The target was a plasmid stabilization protein from Bacteroidota, possibly only one domain of it. The binder was an antibody Fv, a heavy-chain variable domain paired with a light-chain variable domain. Every structure and every verdict on binding below came from computation, and none was measured at the bench. Residues were numbered sequentially along each chain as shown, not by an antibody numbering scheme.

Target sequence: MKTKIKEFIGEIENAETIDEIHNVKKLKGYSTAYRWRTGDYRLGFYKDDNGIELARFVKRNDIYKVFP

Starting design: VH: QVQLLESGGKLVKPGGSLRLSCAASGFTYDPPYMIWIRQAPGKGLEWISYIIPAVNLRIYADSLMGRFTISRDNAKNSLYLQMNSLRTEDTAVYYCARTEELESDSGSLTDAIAHWGQGTLVTVSS VL: DIVMTQSPLSLPVTPGEPASISCRSSQSLLDDDGNNDLEWYLQKPGQSPQLLIYLASNRFSGVPDRFSGSGSGTDFTLKISRVEAEDAGVYYCMQGFHVQWTFGGGTKVEIK

A model of the two together, with the target as the first chain:
């Protein structure tokens, strides 16, 4: 889990906008909810003017049961 | 000499709000994690939240139910915890903490909580 | 949520004798790199917690070699080979494997 978080941090640090991050998808019907994909895992987060709030980090088939 | 000093703990009525501050001194760089941990009287440690300064990424314990907000001020080297809708069960000593990047004997890296403040007492009582 | 269960809750120890504290997690703490993301902390009476062990078995700087950590997966142990009076306090394990961290309930070590 920490290794995957460090990977996500690296993606954020190398990007100027959220749209530059590979494997990120904005969730339909939500203004600030996003999903980042890495291997079999999904990281659900919120992004607004105040930054990023990590909500869930689960296996891909489980993400939409618990996030948003 | 590195130091973390919490402030702002006081007596507050249920339903009230309170903002805690943590001043850092002697640190020359942002840590991997800046953290709030609390301890109710006579009870164990409970992690509340952390922020990853490099990317302003925040995570909270589910038990907070969205009532608390962690933030920082890079210019003042300060960490904050905004607490709203306070309940009696939020009564605790609140610790500010920071990780340090550490290397194992095998060369693996991790981040562990090497620096702790002295804590500030928040009492929620009518 | 990963639940961390410590035993015993209280451990009275005679100075010079060994002590052993158990920590069990509700799921494996073994990461993709083969590291167990478990730490041990000591809170001495009236003090803030202090780091003892990281990655299950590595002593933090300044921690005496009488402290040792072991275990993997879900079962972890902290041992003190010869307990000294200054070792009194509450010992907590903590998992950092999940994005939300959890502490064990603590083990109070008392010197007799």
């Amino acid at each position: 889990m920490k290794t995957k978080i460090k990977e996500f941090i690296g993606e954020i640090e190398n990007a100027e906008t959220i749209d530059e991050i590979h494997n990120v998808k904005k969730l339909k019907g939500y203004s600030t909810a996003y999903r980042w994909r890495t291997g079999d895992y999904r990281l659900g987060f919120y992004k607004d003017d105040n930054g990023i709030e990590l909500a869930r980090f689960v296996k891909r088939n489980d993400i939409y049961k618990v996030f948003p | 000499q590195v130091q973390l000093l919490e402030s702002g703990g006081k007596l507050v009525k249920p339903g009230g709000s309170l903002r805690l501050s943590c001043a850092a001194s002697g640190f020359t760089y942002d840590p991997p994690y800046m953290i709030w941990i609390r301890q109710a009287p006579g009870k164990g440690l409970e992690w509340i939240s952390y922020i990853i300064p490099a990317v302003n990424l925040r995570i909270y314990a589910d038990s907070l139910m969205g009532r608390f907000t962690i933030s920082r001020d890079n210019a003042k080297n300060s960490l904050y915890l905004q607490m709203n809708s306070l309940r009696t069960e939020d009564t605790a000593v609140y610790y500010c903490a920071r990780t340090e990047e550490l290397e194992s004997d095998s060369g693996s890296l991790t981040d562990a909580i090497a620096h702790w403040g002295q804590g500030t007492l928040v009492t929620v009582s009518s | 949520d990963i639940v961390m269960t410590q035993s015993p809750l209280s451990l009275p120890v005679t100075p010079g004798e060994p002590a052993s504290i158990s920590c069990r997690s509700s799921q494996s703490l073994l990461d993709d790199d083969g590291n167990n993301d478990l730490e041990w902390y000591l809170q001495k009476p009236g003090q803030s917690p202090q780091l003892l062990i990281y990655l299950a078995s590595n002593r933090f700087s300044g921690v005496p070699d009488r402290f040792s950590g072991s275990g993997s997966g879900t079962d972890f142990t902290l041992k003190i080979s010869r307990v000294e009076a200054e070792d009194a306090g509450v010992y907590y394990c903590m998992q950092g494997f999940h994005v939300q961290w959890t502490f064990g309930g603590g083990t109070k070590v008392e010197i007799k």

The starting design was the first reference. Its heavy chain lay mainly along a target strand through CDR-H2. There, heavy-chain Asn56 and Arg58 made backbone-to-backbone hydrogen bonds with target Ile52, and Arg58 also with target Leu54. Heavy-chain Ile52 and Val55 rested against target helix residues, among them Ile9. Heavy-chain Leu57 sat among target Phe8, Ile52 and Leu54, and heavy-chain Ile59 also touched Leu54. At the edge of this patch, heavy-chain Asp62 formed a salt bridge with target Arg56, and in CDR-H3 heavy-chain Asp111 formed one with target Lys6.

The light chain covered the start of the target. In CDR-L1, Asp37 and Glu39 both formed salt bridges with target Lys2, and Asp33 hydrogen-bonded to target Thr3. In CDR-L3, Phe97 lay against target Met1, while Val99 reached a greasy pocket of target Ile5, Leu54 and Phe57.

Light-chain V99L in CDR-L3: predicted to be a binder on par with the reference. Val99 had touched target Ile5, Leu54 and Phe57; Leu99 kept Leu54, added Arg56 and lost the other two. Both side chains are greasy, which may be why the exchange came out even. The reference was unchanged.

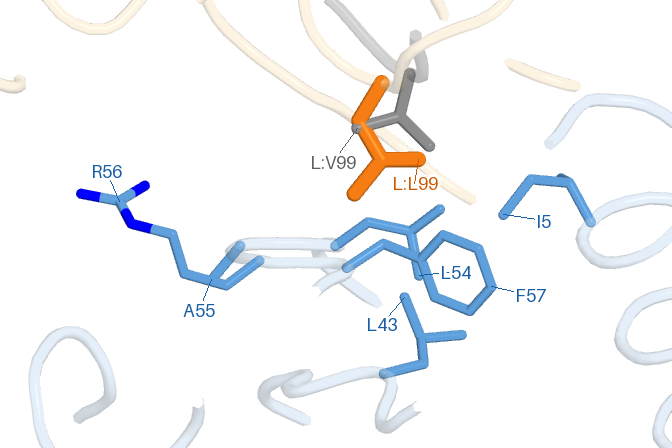
Close-up of light-chain V99L, with the old side chain in gray, the new one in orange and target residues Ile5, Leu43, Leu54, Ala55, Arg56 and Phe57 in blue. Throughout, dashed lines are the polar contacts of just the one model drawn; the text follows the consensus of the predictions, so the two can differ.

The next design paired heavy-chain S108V in CDR-H3 with light-chain G96M in CDR-L3. The model suggested that the pair did not affect recognition of the target. Position 108 had no lasting target contact with either residue, and position 96 only grazed target Lys2 both times. The salt bridge from light-chain Glu39 to Lys2 disappeared, yet the prediction did not move; the contacts did not show what made up for it. The reference stayed in place.

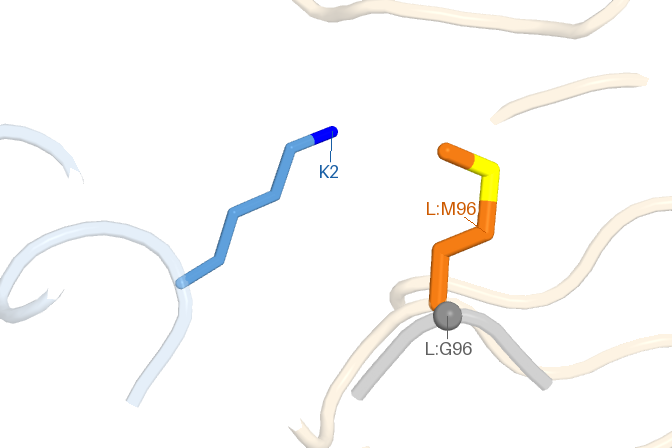
Close-up of light-chain G96M, with target residue Lys2.

Light-chain G96S and F97L, neighbors in CDR-L3, when placed together in the reference, were predicted to shift binding to the target unfavorably. Gly96 had lightly touched target Lys2, and Phe97 had lain against target Met1. Neither new side chain could be placed reliably. Losing the aromatic ring beside Met1 may have contributed, but the two mutations were not separated. The reference was kept.

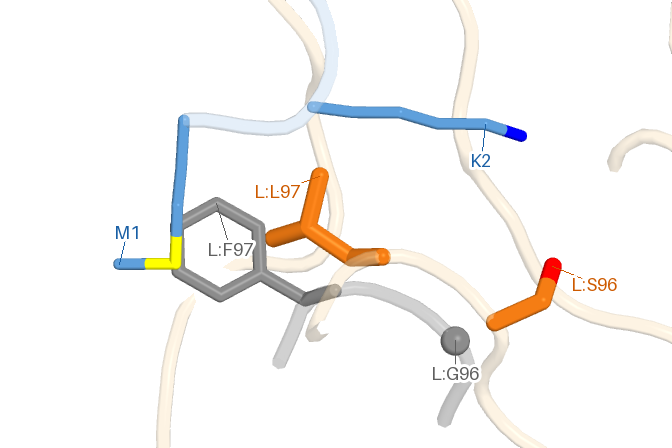
Close-up of light-chain F97L and G96S, with target residues Met1 and Lys2.

Heavy-chain L57K in CDR-H2: predicted to be a poorer binder than the reference. Leu57 had been buried against target Phe8, Ile52 and Leu54, and the model found no dependable position for Lys57. The likely reason was charge: a lysine gains little from such greasy surroundings. As the only mutation in this design, it carried the whole predicted loss. The reference did not change.

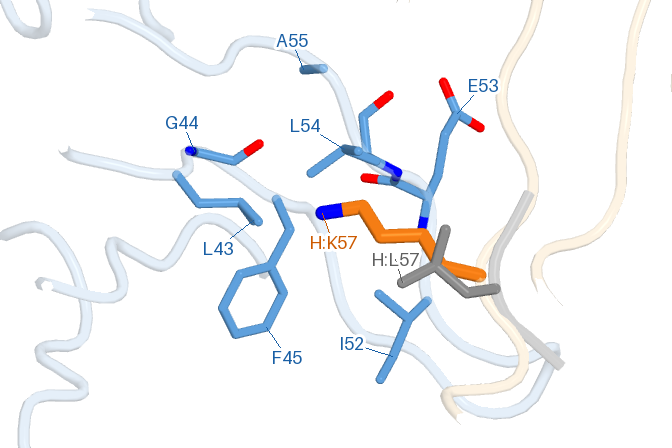
Close-up of heavy-chain L57K, with the variant laid onto the earlier design's pose and target residues Leu43, Gly44, Phe45, Ile52, Glu53, Leu54 and Ala55 drawn.

Heavy-chain V55G in CDR-H2 was combined with light-chain F97S in CDR-L3. The model suggested that this pair hindered recognition of the target. Val55 had touched target Ile9, Ile12 and Glu13, and Phe97 had covered target Met1; neither replacement was placed with confidence. Both mutations removed greasy surface, a plausible cause of the decline, though the design could not say which mattered more. The reference remained as before.

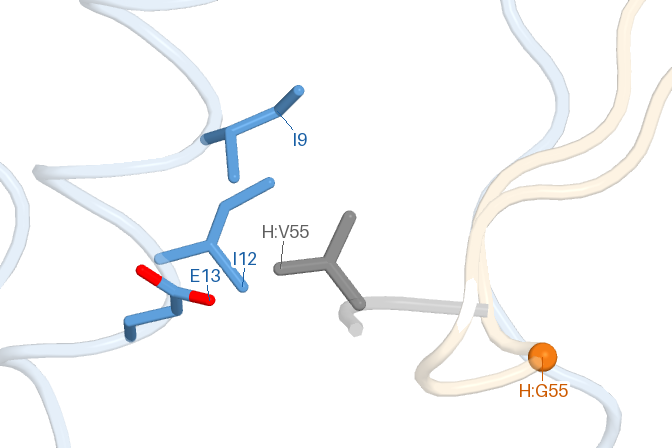
Close-up of heavy-chain V55G, with the variant laid onto the earlier design's pose and target residues Ile9, Ile12 and Glu13 drawn.

Light-chain D37E in CDR-L1, when placed in the reference, was predicted to leave binding to the target where it was. Asp37 had both touched target Lys2 and formed a salt bridge with it. The pose of Glu37 was uncertain, so its contacts could not be read. Glutamate keeps the negative charge, which may explain the even result. The reference was not replaced.

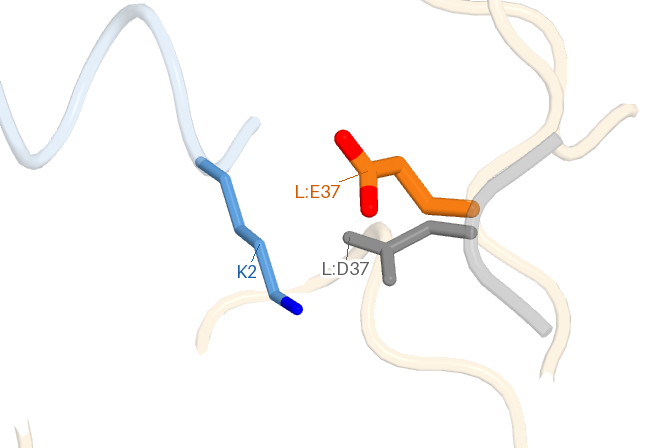
Close-up of light-chain D37E, with target residue Lys2.

Heavy-chain V55I in CDR-H2: predicted to be a better binder than the reference. Val55 had rested on target Ile9, Ile12 and Glu13. Ile55 kept both isoleucines and reached target Phe8, while its contact with Glu13 dropped out. The slightly larger greasy side chain probably suited this helix surface better. This design became the new reference, with Ile55 carried forward.

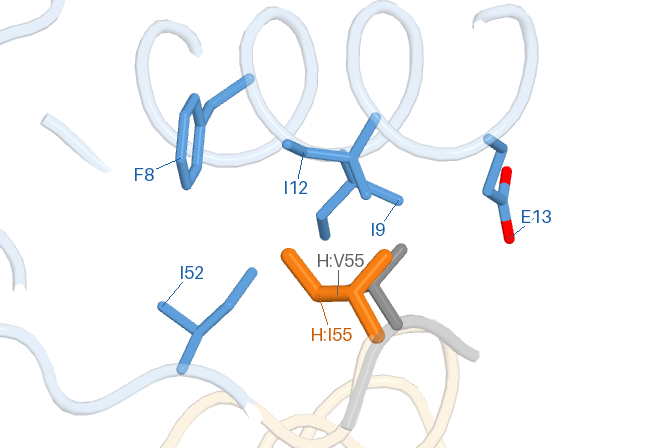
Close-up of heavy-chain V55I, with target residues Phe8, Ile9, Ile12, Glu13 and Ile52.

Light-chain D32P in CDR-L1 was tried with light-chain V99T in CDR-L3. The model suggested that together they strongly hindered recognition of the target. In the reference, Asp32 formed a salt bridge with target Lys4, and Val99 filled the pocket of Ile5, Leu54 and Phe57. Neither new residue had a trustworthy position. Proline cannot replace the lost charge, and threonine is more polar than valine, so either mutation could have contributed to the large predicted drop. The Ile55 design was still the reference.

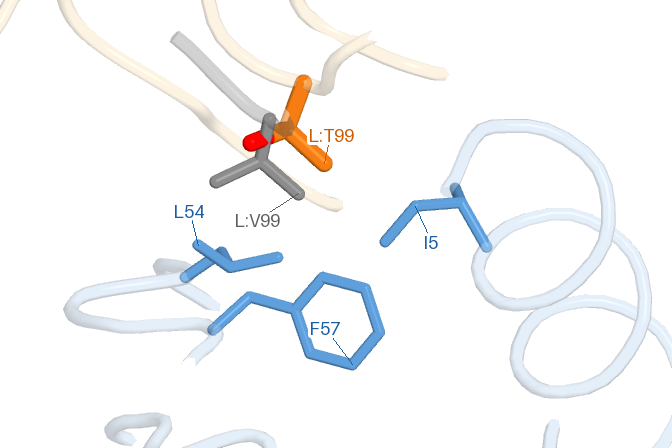
Close-up of light-chain V99T, with target residues Ile5, Leu54 and Phe57.

Light-chain D31P in CDR-L1 and H98E in CDR-L3, when placed in the reference, were predicted to leave binding to the target where it was. Position 31 had no lasting target contact before or after. His98 had brushed target Met1 and Phe57, and Glu98 brushed only Phe57. The salt bridge from light-chain Asp32 to target Lys4 was lost, as was the contact of light-chain Val99 with target Ile5. The contacts did not explain why those losses went unpunished. The reference held.

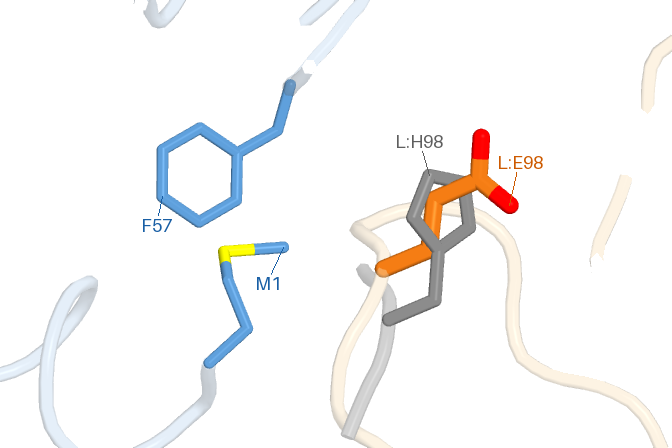
Close-up of light-chain H98E, with target residues Met1 and Phe57.

Light-chain D37R in CDR-L1 with G96S in CDR-L3: predicted to be a far poorer binder than the reference. Asp37 had paired with target Lys2, and Gly96 had only grazed it. Neither new side chain was placed reliably. Arginine put a positive charge where a negative one had faced a lysine, so repulsion was a reasonable suspicion, although G96S was present too. The reference was left alone.

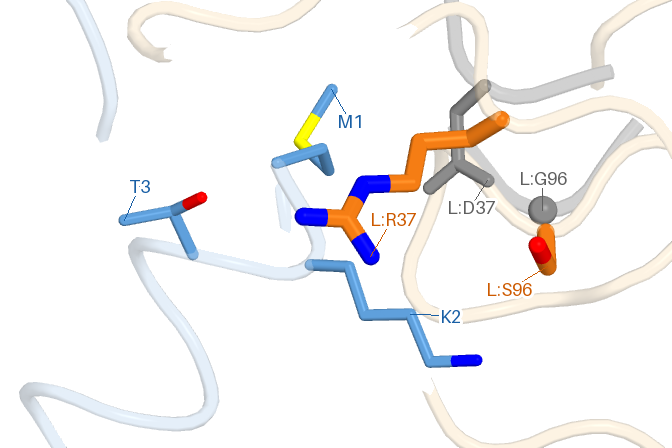
Close-up of light-chain D37R and G96S, with target residues Met1, Lys2 and Thr3.

Heavy-chain L57I and I59F were introduced together in CDR-H2. The model suggested that the pair hindered recognition of the target. Ile57 kept all of Leu57's contacts, with target Phe8, Ile52 and Leu54, and Phe59 kept Leu54 while adding target Ala55. Elsewhere, heavy-chain Ile55 lost Phe8 and light-chain Val99 lost Leu54. The changed side-chain shapes may have disturbed these neighbors, but the design could not assign the loss to either mutation. The reference stood.

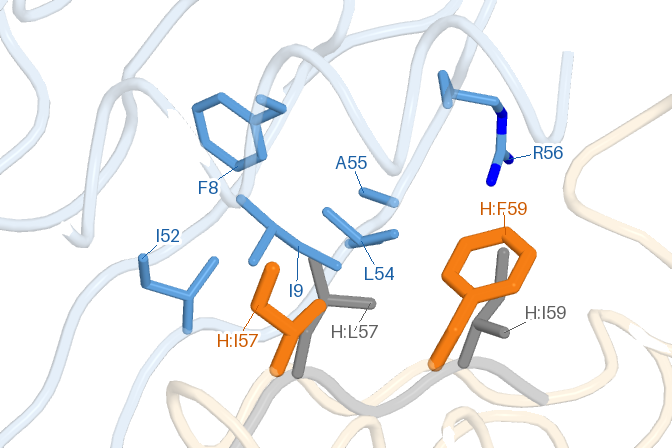
Close-up of heavy-chain L57I and I59F, with target residues Phe8, Ile9, Ile52, Leu54, Ala55 and Arg56.

Light-chain D32L, D37E and V99L, when placed together in the reference, were predicted to shift binding to the target very unfavorably. Asp32 had formed a salt bridge with target Lys4, Asp37 one with target Lys2, and Val99 had occupied its greasy pocket. None of the three replacements was placed with confidence. D37E and V99L had each looked neutral alone, in the earlier Val55 background. That drew suspicion to D32L, which removed a negative charge near a lysine, but did not prove its role. The reference was retained.

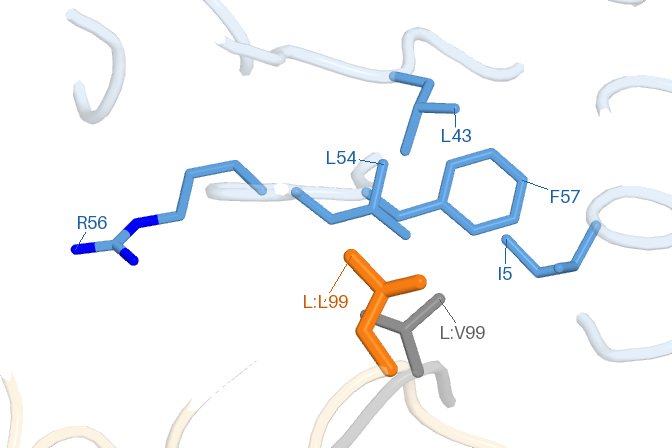
Close-up of light-chain V99L, with target residues Ile5, Leu43, Leu54, Arg56 and Phe57.

Heavy-chain A54S in CDR-H2 with light-chain D37Y in CDR-L1: predicted to be a better binder than the reference. Ala54 had grazed target Ile9 and Glu13, whereas Ser54 hydrogen-bonded to Glu13. Asp37 gave up its salt bridge with target Lys2, but Tyr37 still lay against Lys2 and hydrogen-bonded to target Lys6. Light-chain Asp31 gained hydrogen bonds to the backbone of target Met1 and Lys2, and the backbone of heavy-chain Leu109 gained one to Lys6. In exchange, heavy-chain Glu101 lost its salt bridge with Lys6, heavy-chain Asp111 its backbone hydrogen bond to Lys2, and heavy-chain Ile55 its contact with Phe8. Tyrosine can both pack and hydrogen-bond, which may have offset the missing charge, though the credit remained shared. Ser54 and Tyr37 entered the new reference.

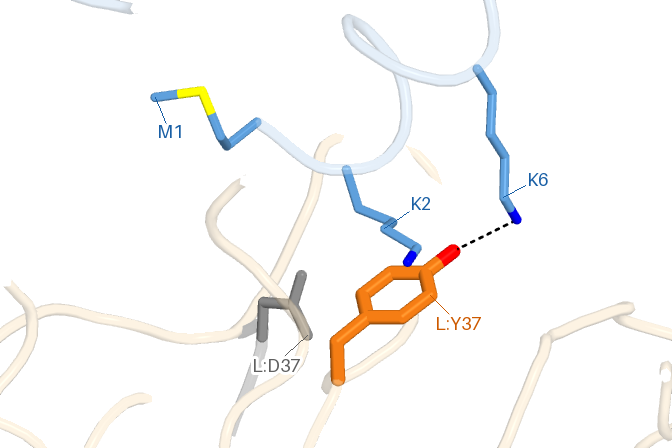
Close-up of light-chain D37Y, with target residues Met1, Lys2 and Lys6.

Heavy-chain E103R in CDR-H3 was joined by light-chain G96S in CDR-L3. The model suggested that the pair enhanced recognition of the target. Position 103 had no lasting target contact as Glu or as Arg, so the contacts offered no account of its part. Gly96 had only grazed target Lys2; Ser96 made a hydrogen bond to it through its own backbone, not its side chain. That bond may have helped, but the mutations were not tested apart. Arg103 and Ser96 joined the reference.

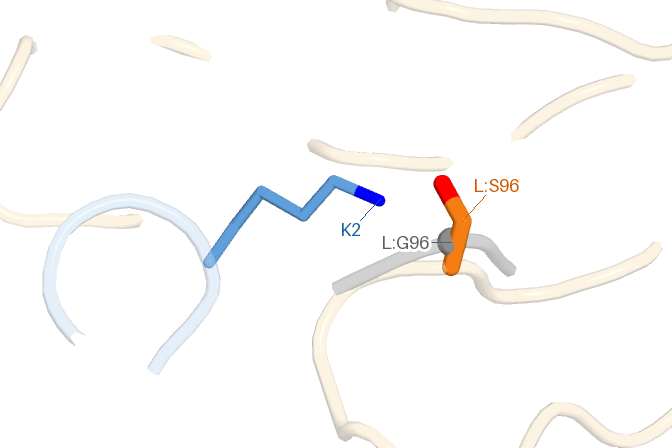
Close-up of light-chain G96S, with target residue Lys2.

Heavy-chain R58M and I59V in CDR-H2 with light-chain F97V in CDR-L3, when placed in the reference, were predicted to shift binding to the target favorably. Met58 kept the backbone pairing with target Ile52 and Leu54 and added contact with target Gly51. Val59 still touched Leu54. Val97 gave up Phe97's contact with target Met1 but kept the backbone pairing with target Lys2. Light-chain Gln100 gained a hydrogen bond to the backbone of target Ala55, while heavy-chain Ser54 lost its bond to Glu13 and light-chain Asp33 its contact with Thr3. Keeping the backbone pairing while adding greasy contact may have helped, but no single mutation could be credited. All three were carried into the reference.

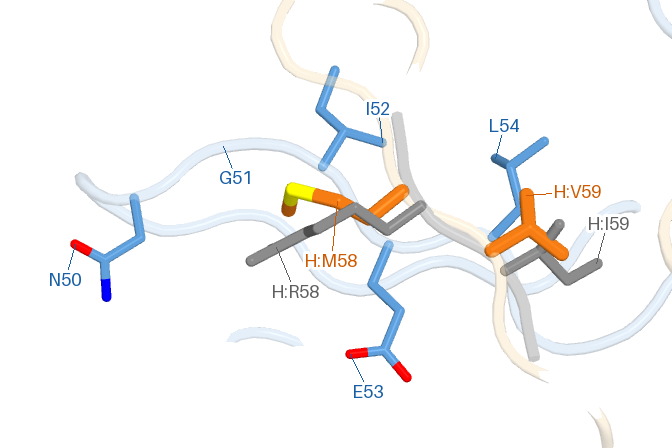
Close-up of heavy-chain R58M and I59V, with target residues Asn50, Gly51, Ile52, Glu53 and Leu54.

This last reference was the best design overall, predicted to bind far better than the starting design. It carried heavy-chain A54S, V55I, R58M, I59V and E103R, and light-chain D37Y, G96S and F97V.

Final design: VH: QVQLLESGGKLVKPGGSLRLSCAASGFTYDPPYMIWIRQAPGKGLEWISYIIPSINLMVYADSLMGRFTISRDNAKNSLYLQMNSLRTEDTAVYYCARTEELRSDSGSLTDAIAHWGQGTLVTVSS VL: DIVMTQSPLSLPVTPGEPASISCRSSQSLLDDDGNNYLEWYLQKPGQSPQLLIYLASNRFSGVPDRFSGSGSGTDFTLKISRVEAEDAGVYYCMQSVHVQWTFGGGTKVEIK

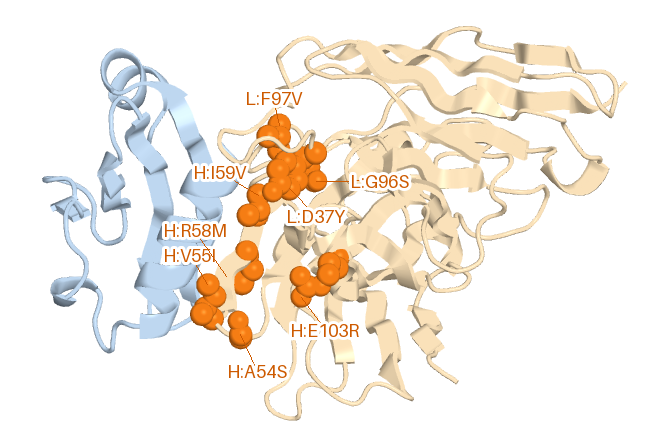
The whole final complex, with the target in pale blue, the binder in pale orange and the side chains that differ from the start shown as orange spheres.

Taken together, the predictions favored a binder whose CDR-H2 paired with the target strand at Ile52 and Leu54 and presented greasy side chains around it. Heavy-chain position 55 favored isoleucine over valine against target Ile9 and Ile12; glycine appeared only in a poorer pair. Heavy-chain position 57 favored leucine, and lysine there was the clearest single mistake to avoid. Isoleucine at 57 was tested only beside I59F, so its own effect stayed open. Methionine at 58 and valine at 59 were compatible with the best prediction, without separate credit.

On the light chain, position 99 favored a greasy residue facing target Ile5, Leu54 and Phe57: leucine matched valine when tested alone, while threonine appeared only in a much poorer pair. Near target Lys2 and Lys6, position 37 tolerated aspartate or glutamate and accepted tyrosine in an improved pair. Arginine there was best avoided, though its evidence came from a pair. Replacing Asp32 also looked risky, but both attempts included other mutations, and its salt bridge was once lost without a predicted penalty.

Positions 96 and 97 depended on their surroundings. Serine at 96 appeared in both poorer and better designs, and at 97 valine appeared in a better design while leucine and serine appeared in poorer ones. The safest reading was to preserve their backbone hydrogen bonds to target Lys2 and to judge side chains there only in the full context of the design.